User: The target is a phage major tail protein of the TP901-1 family, from Clostridia, and the binder is a 76-residue minibinder.

Target sequence: MTIRKRQIQANYLKVNDKYELLGTGFTELNENPGAQSASKRYINQSSAIQSVTGYEWNTSFNADQILSEAAIEHIKSVGEMQKTGVDTEAEYIIVDLDKPAETTGFRARKLKVAIAVEAFEATEGELGMTGSFLGISDPIEGTFDTNEKTFKEGFKLKA

Starting binder: GSQERLMANYAALKKENGEYMDRLEKQIKKLERKRAKSGSKKAKADFQRRIEMLKRALAQAKAVMALVKENEAANS

Structure prediction before any mutation:
């Protein structure tokens, strides 16, 4: 039996023109591609043919404000001020830390998301919150430099 | 060149993850003190749940650090 290495990821949210690393205050961050399907039956077939027709991409989160951070404060303000539309939108980057690029950085996917805050929880002044990042663009594959915090479209794996 | 930049990317990851681990440890200690001072069974239970979640996050951050170092060595 061969034990394979687990993939590792880093997640960034763009806040105030800076990509902020998520995970320093997040206790949950679960990606859901949300594949949608349809059945079609053609005239000369007795069975339907299934196809994937699209994606309702989302990532669910649970965050604890005990660690005061720019990304958490931004997400909190979206919920507290009941922001809608473009005021909820942000760039979100998912970095594969096990896939270094030939140039500089790591394989990454960039999406535009809507920040949807679902609930706030408080215990003796400690604030937690739950919600989702809702995908509002197709993913763009590229390369993320974790030192300079920059994204560039296009990726080729380091040999 | 490009190898030096790759090593800088790993160094930045280790630094950020290490700072995250330090903050988690400090926060766990803070919540442990708050739990001990709390007079409510409900509040104590809520603090304990948060402490356990933070401890799981710390264990995961340690695993990530190990994997980053392993990938760094493989690409050095």
């Amino acid at each position: 039996m061969t034990i394979r290495k687990r993939q590792i990821q880093a997640n960034y949210l763009k806040v105030n023109d800076k990509y902020e690393l998520l995970g320093t205050g997040f206790t949950e961050l679960n990606e859901n591609p949300g594949a949608q399907s349809a059945s079609k039956r053609y005239i000369n077939q007795s069975s339907a043919i299934q196809s994937v027709t699209g994606y309702e991409w989302n990532t669910s989160f649970n965050a604890d404000q005990i660690l005061s951070e720019a990304a958490i404060e931004h997400i909190k303000s979206v919920g507290e001020m009941q922001k809608t539309g473009v005021d909820t939108e942000a760039e979100y980057i998912i970095v594969d830390l096990d896939k270094p690029a030939e140039t500089t950085g790591f394989r990454a996917r960039k999406l535009k998301v809507a920040i949807a805050v679902e609930a706030f929880e408080a215990t003796e002044g400690e604030l937690g919150m739950t919600g989702s990042f809702l995908g509002i663009s197709d993913p763009i594959e590229g390369t993320f430099d974790t030192n300079e915090k920059t994204f560039k479209e296009g990726f080729k794996l380091k040999a | 060149g490009s190898q030096e930049r790759l090593m800088a990317n790993y160094a930045a990851l280790k630094k950020e993850n290490g700072e995250y681990m330090d903050r988690l440890e400090k926060q766990i200690k803070k919540l442990e003190r708050k739990r001990a001072k709390s007079g409510s069974k409900k509040a104590k239970a809520d603090f304990q749940r948060r402490i356990e979640m933070l401890k799981r996050a710390l264990a995961q951050a340690k695993a990530v650090m190990a994997l980053v170092k392993e990938n760094e060595a493989a690409n050095s």

What is the site like?

Model: All structures and outcomes here come from computational predictions, and none from experiment. The site spans strands, loops and a little helix. It includes the target's hydrophobic Leu21, Leu97 and Phe106, its polar Asp145, Thr146 and Asn147, and its acidic Asp64, Glu124 and Glu126. The binder lays two helices across this surface. Each mutant is compared with the baseline, the best design so far.

User: What does changing the binder's glutamine 60 to asparagine do?

Model: It is predicted to be neutral, so the starting design remains the baseline. Neither amide keeps a lasting contact with the target from this spot on the second helix, so shortening the side chain probably costs little.

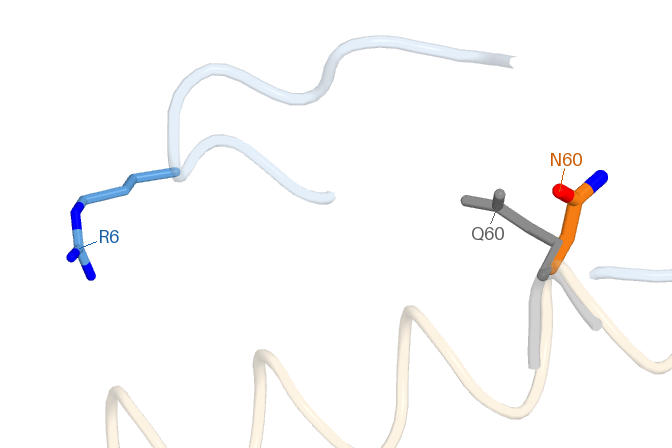
Glutamine 60 to asparagine, with the old side chain in gray, the new one in orange and the target's Arg6 in blue. Dashes in these pictures mark polar contacts in a single prediction; a bond that most other predictions lack is treated as absent in the text.

User: And tyrosine 20 to alanine, in the first helix?

Model: This is predicted to be tolerated, with no gain, and is not kept. The binder's Tyr20 lies against the target's Gly23 and Thr24 and hydrogen-bonds to the Gly23 backbone, whereas alanine only grazes Thr24. The binder shifts, and new contacts may compensate, including its Leu24 against the target's Thr24 and a hydrogen bond from its Gln27 to the target's Ser68.

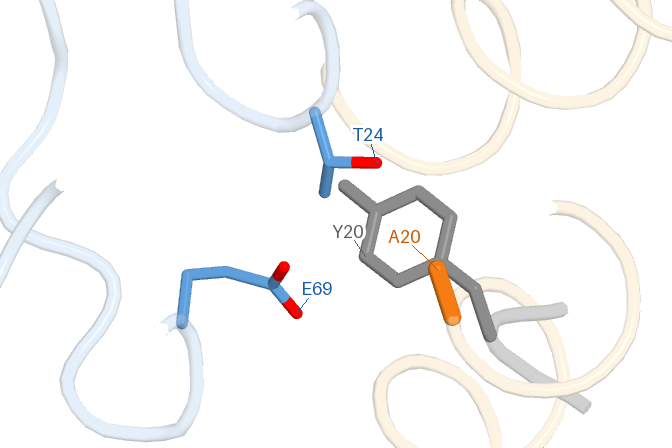
Tyrosine 20 to alanine near the target's Thr24 and Glu69, with the old binder laid onto the new pose.

User: How about leucine 31 to tryptophan, further along that helix?

Model: The mutant ranks higher and becomes the baseline. The binder's Leu31 rests on the target's Ile66, while the larger tryptophan finds no consistent partner, so the contacts do not explain the gain.

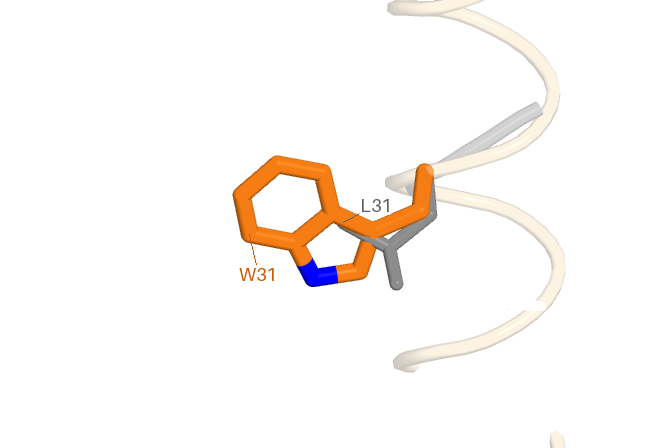
Leucine 31 to tryptophan, with the old binder overlaid on the new pose and no target residue near enough to draw.

User: What happens with tyrosine 10 to leucine?

Model: It is predicted to be severely damaging and is dropped. Tyr10, on the binder's first helix, sits against the target's Phe106. With leucine, the binder cannot be placed reliably. Leucine is hydrophobic too, which suggests that the reach or flat face of the ring matters.

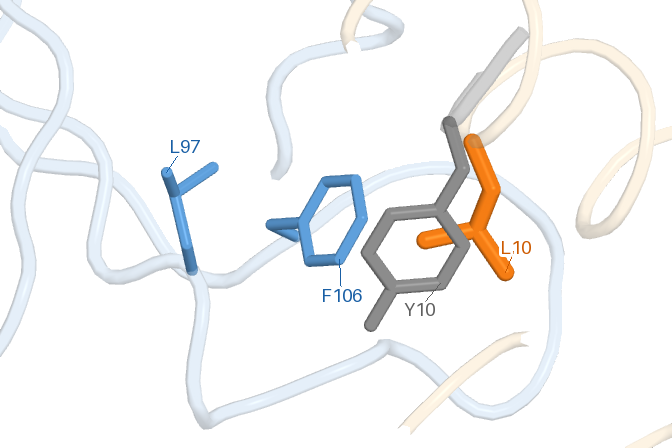
Tyrosine 10 to leucine, beside the target's Leu97 and Phe106.

User: What about arginine 50 to glutamate, in the second helix?

Model: That mutant ranks lower, and arginine stays. In this baseline, the binder's Arg50 donates a hydrogen bond to the backbone of the target's Gly125, which glutamate hardly reaches. Glutamate cannot donate that bond, and its negative charge probably sits poorly near the target's Glu124 and Glu126.

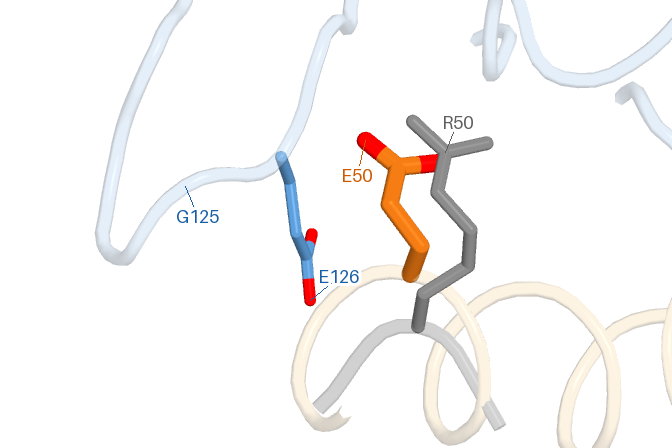
Arginine 50 to glutamate, with the target's Gly125 and Glu126.

User: How does asparagine 9 to leucine fare?

Model: It is predicted to be strongly deleterious, so the baseline holds. From the first helix, the binder's Asn9 nestles against the target's Phe106, Asp145 and Thr146, hydrogen-bonding to the latter two. Leucine is similar in size, but its side chain forms no hydrogen bonds. That loss is a likely reason why no dependable binding arrangement emerges.

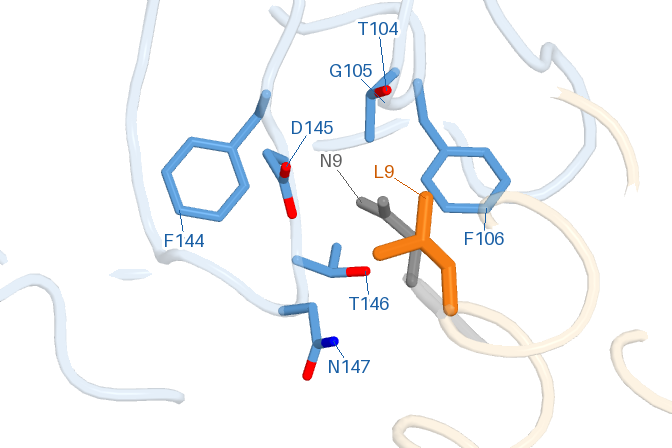
Asparagine 9 to leucine, among target residues including Phe106, Asp145 and Thr146.

User: And leucine 6 to histidine, one turn earlier?

Model: This mutant is expected to be a weaker binder and is set aside. The binder's Leu6 fits against the target's Pro100, Phe106 and Lys158. Histidine instead meets the target's Thr103 and Thr104 and hydrogen-bonds to the backbone of Ala101 and Thr103. The new polar contacts apparently do not repay the lost nonpolar packing.

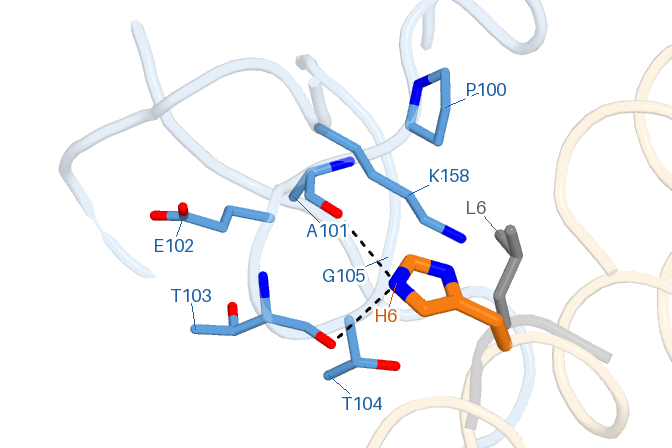
Leucine 6 to histidine, beside the target's Pro100 through Gly105 and Lys158.

User: What comes of methionine 53 to histidine?

Model: The substitution is predicted to be harmful and is not carried forward. Met53, on the binder's second helix, leans on the target's Glu126, while histidine only brushes the target's Asp64. A flexible chain may follow this surface better than a rigid polar ring.

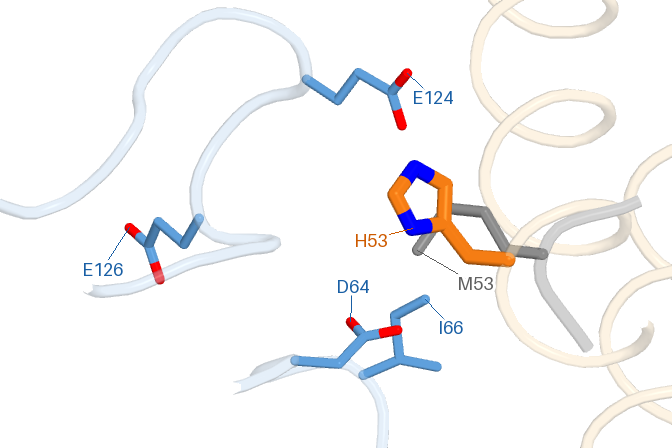
Methionine 53 to histidine, with the target's Asp64, Ile66, Glu124 and Glu126.

User: What about asparagine 71 to valine, near the end of that helix?

Model: It ranks far lower, so asparagine stays. The binder's Asn71 makes only glancing contact with the target's Ile8, Leu97 and Asp98, yet the mutant has no trustworthy placement. Valine's branched side chain is generally a poor fit for helices, but these light contacts do not explain so large an effect.

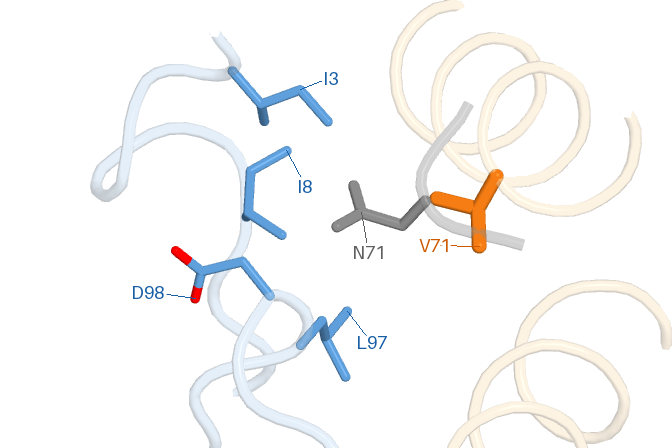
Asparagine 71 to valine, laid onto the earlier pose near the target's Ile3, Ile8, Leu97 and Asp98.

User: How does leucine 13 to phenylalanine turn out?

Model: It is predicted to be beneficial, and the baseline now carries Phe13 along with Trp31. Leu13, on the binder's first helix, touches the target's Leu97 and Thr146. Phenylalanine spans the target's Ala10, Leu21 and Leu97, and probably fills this hydrophobic patch more completely. Among the changes elsewhere, the binder's Lys30 gains a salt bridge with the target's Glu126.

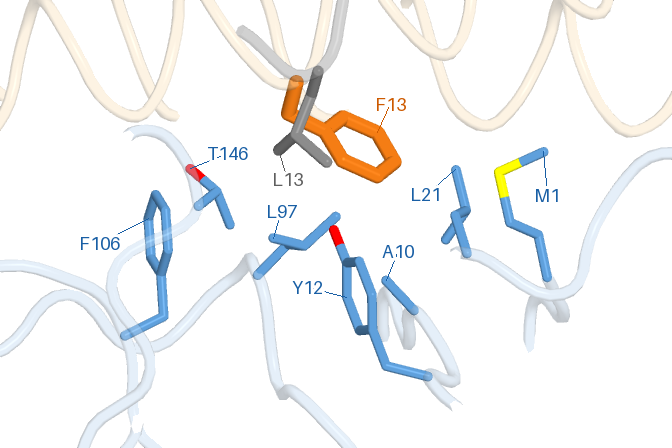
Leucine 13 to phenylalanine, among target residues including Ala10, Leu21, Leu97 and Thr146.

User: And glutamate 16 to tyrosine, a turn further on?

Model: The mutant ranks lower and is not kept. Both side chains lie against the target's Leu21, but only glutamate forms a salt bridge with the target's Lys149. Losing that charge pair is a plausible cause, though the binder's Asn9, Tyr20 and Arg23 also lose hydrogen bonds.

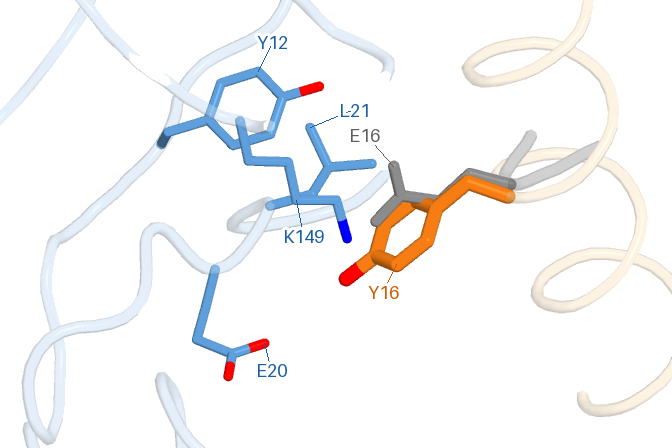
Glutamate 16 to tyrosine, with the target's Tyr12, Glu20, Leu21 and Lys149.

User: What does alanine 12 to glutamate do, on the same helix?

Model: It is predicted to be deleterious, leaving the baseline unchanged. Either residue touches the target's Asn147, and glutamate gains no salt bridge, while the binder's Arg23 loses its hydrogen bond to the target's Thr24. The added bulk and charge may bring a cost with nothing in return.

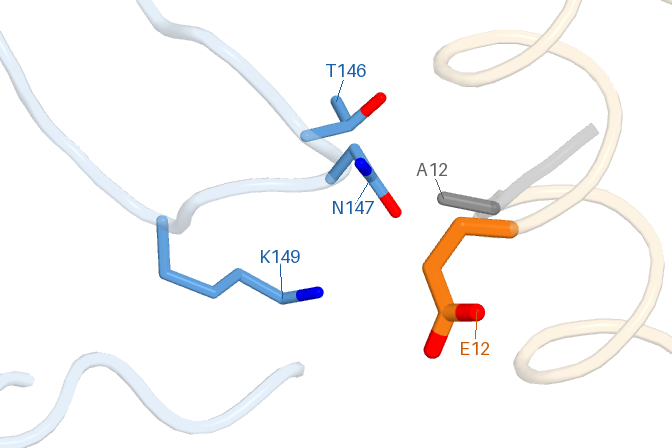
Alanine 12 to glutamate, near the target's Thr146, Asn147 and Lys149.

User: How about phenylalanine 13 to glutamine?

Model: A much weaker binder is expected, so Phe13 is retained. Its ring covers the target's Ala10, Leu21 and Leu97, and with glutamine no convincing complex is predicted. Phenylalanine ranks above leucine here and far above glutamine, consistent with a patch that prefers a large nonpolar side chain.

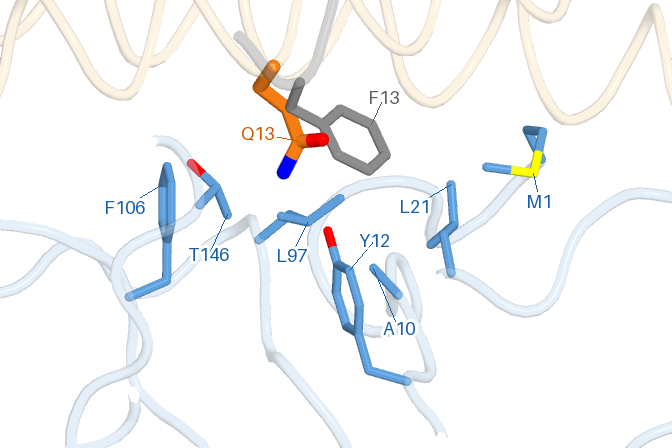
Phenylalanine 13 to glutamine, with target residues including Ala10, Leu21 and Leu97.

User: And glutamine 27 to asparagine?

Model: This is predicted to be harmless, but it offers no advantage and is not adopted. Gln27, on the binder's first helix, contacts the target's Ile66 and Leu67. The shorter asparagine keeps only Leu67, suggesting that the Ile66 contact contributes little.

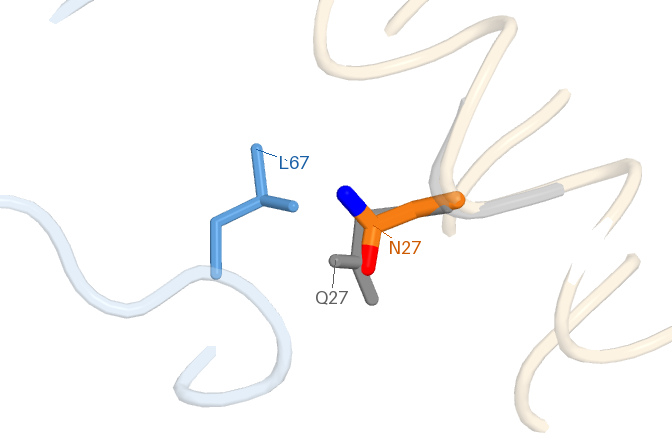
Glutamine 27 to asparagine near the target's Leu67, with the old binder superimposed on the new pose.

User: What happens with tryptophan 31 to leucine?

Model: It ranks far higher and becomes the baseline, restoring the starting residue while keeping Phe13. In this setting, both tryptophan and leucine rest against the target's Glu126. The differences lie elsewhere: the binder's Phe13 trades the target's Leu21 for Thr24, Tyr20 moves its hydrogen bond from the target's Gly23 backbone to that of Gln65, and the binder's Arg23 bonds to the target's Leu67 backbone.

Tryptophan ranks higher alongside Leu13, but leucine does alongside Phe13. The preference at position 31 may therefore depend on how the whole helix settles.

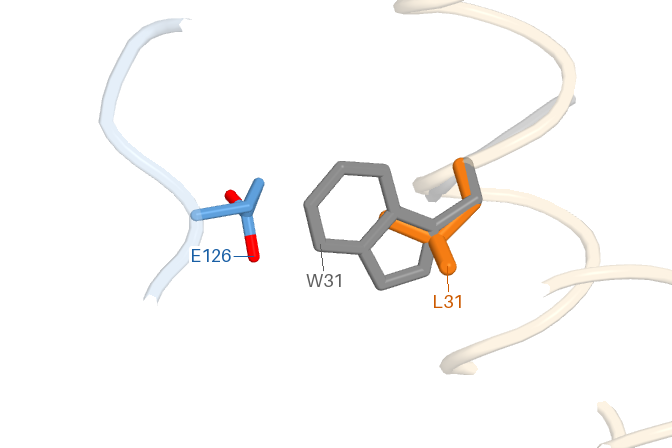
Tryptophan 31 to leucine beside the target's Glu126, with the old binder laid onto the new pose.

User: What about alanine 63 to isoleucine, in the second helix?

Model: The mutant ranks about level with the baseline, and alanine stays. Neither residue engages the target consistently, so the extra hydrophobic bulk seems to go unused.

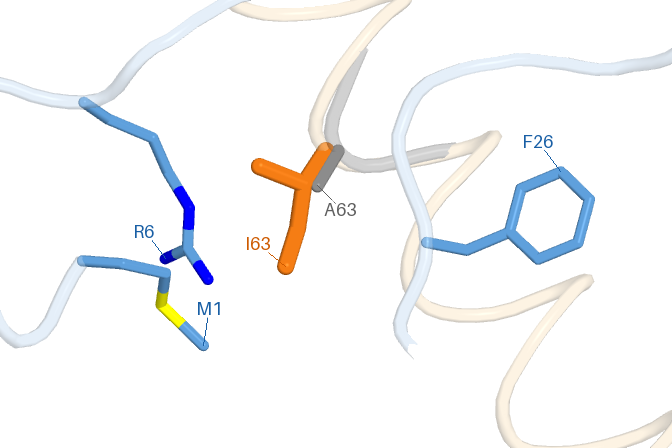
Alanine 63 to isoleucine, with the target's Met1, Arg6 and Phe26.

User: And aspartate 46 to lysine, earlier in that helix?

Model: It is predicted to be very harmful and is dropped. The binder's Asp46 sits near the target's like-charged Glu121, so lysine might look attractive. However, aspartate touches and hydrogen-bonds to the target's Thr123, whereas lysine holds no stable contact. The binder's Tyr20 and Arg23 also lose their bonds to the target's Gln65 and Leu67 backbone. A short hydrogen-bond acceptor may matter more here than an opposite charge.

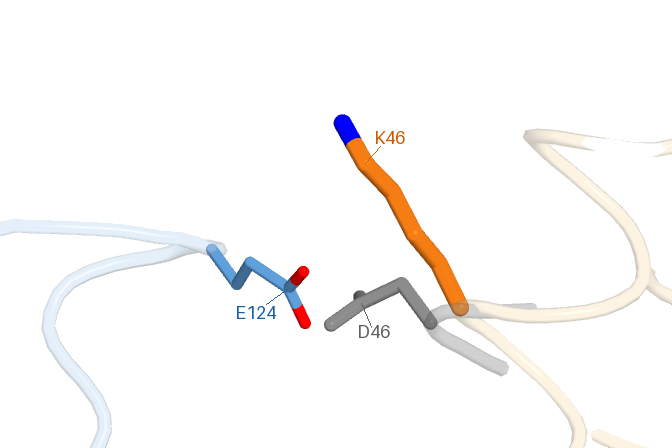
Aspartate 46 to lysine near the target's Glu124, with the old binder overlaid on the new pose.

User: Which design is best overall?

Model: It is the baseline with Phe13 and Leu31, which ranks far higher than the start and has a confidently predicted interface. Because the changes at position 31 cancel, its only net substitution is leucine 13 to phenylalanine.

Final binder: GSQERLMANYAAFKKENGEYMDRLEKQIKKLERKRAKSGSKKAKADFQRRIEMLKRALAQAKAVMALVKENEAANS

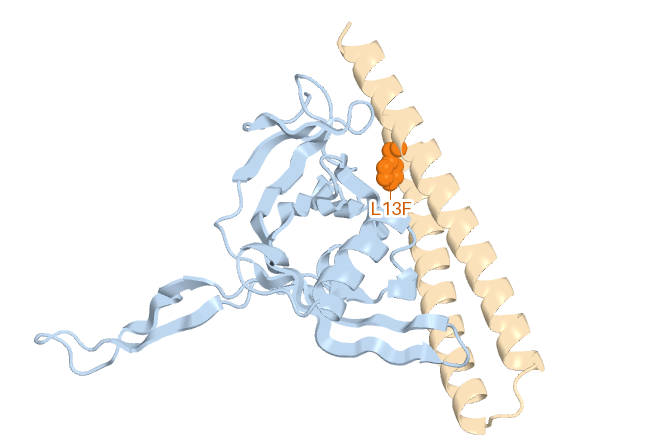
The whole final complex, with the target in pale blue, the binder in pale orange and the side chain from leucine 13 to phenylalanine as orange spheres.

User: What does this target want from a binder?

Model: On the binder's first helix, the predictions favor aromatic rings at positions 10 and 13, facing the target's Phe106 and the patch around its Ala10 and Leu97. Around these they favor a nonpolar Leu6, a small Ala12, a hydrogen-bonding Asn9 for the target's Asp145 and Thr146, and an acidic Glu16 for the target's Lys149. With Phe13 present, they prefer leucine to tryptophan at position 31.

On the second helix, they favor Asp46 bonding to the target's Thr123, a positive Arg50 by the target's Asp64 and Glu126, a flexible Met53 and, for unclear reasons, Asn71. Binder positions 20, 27, 60 and 63 tolerate the substitutions tried.

The predictions argue against putting polar side chains on the hydrophobic patches, adding an acid at position 12 or 50, and giving up the polar contacts at positions 9, 16 and 46 for hydrophobic bulk or a seemingly better charge.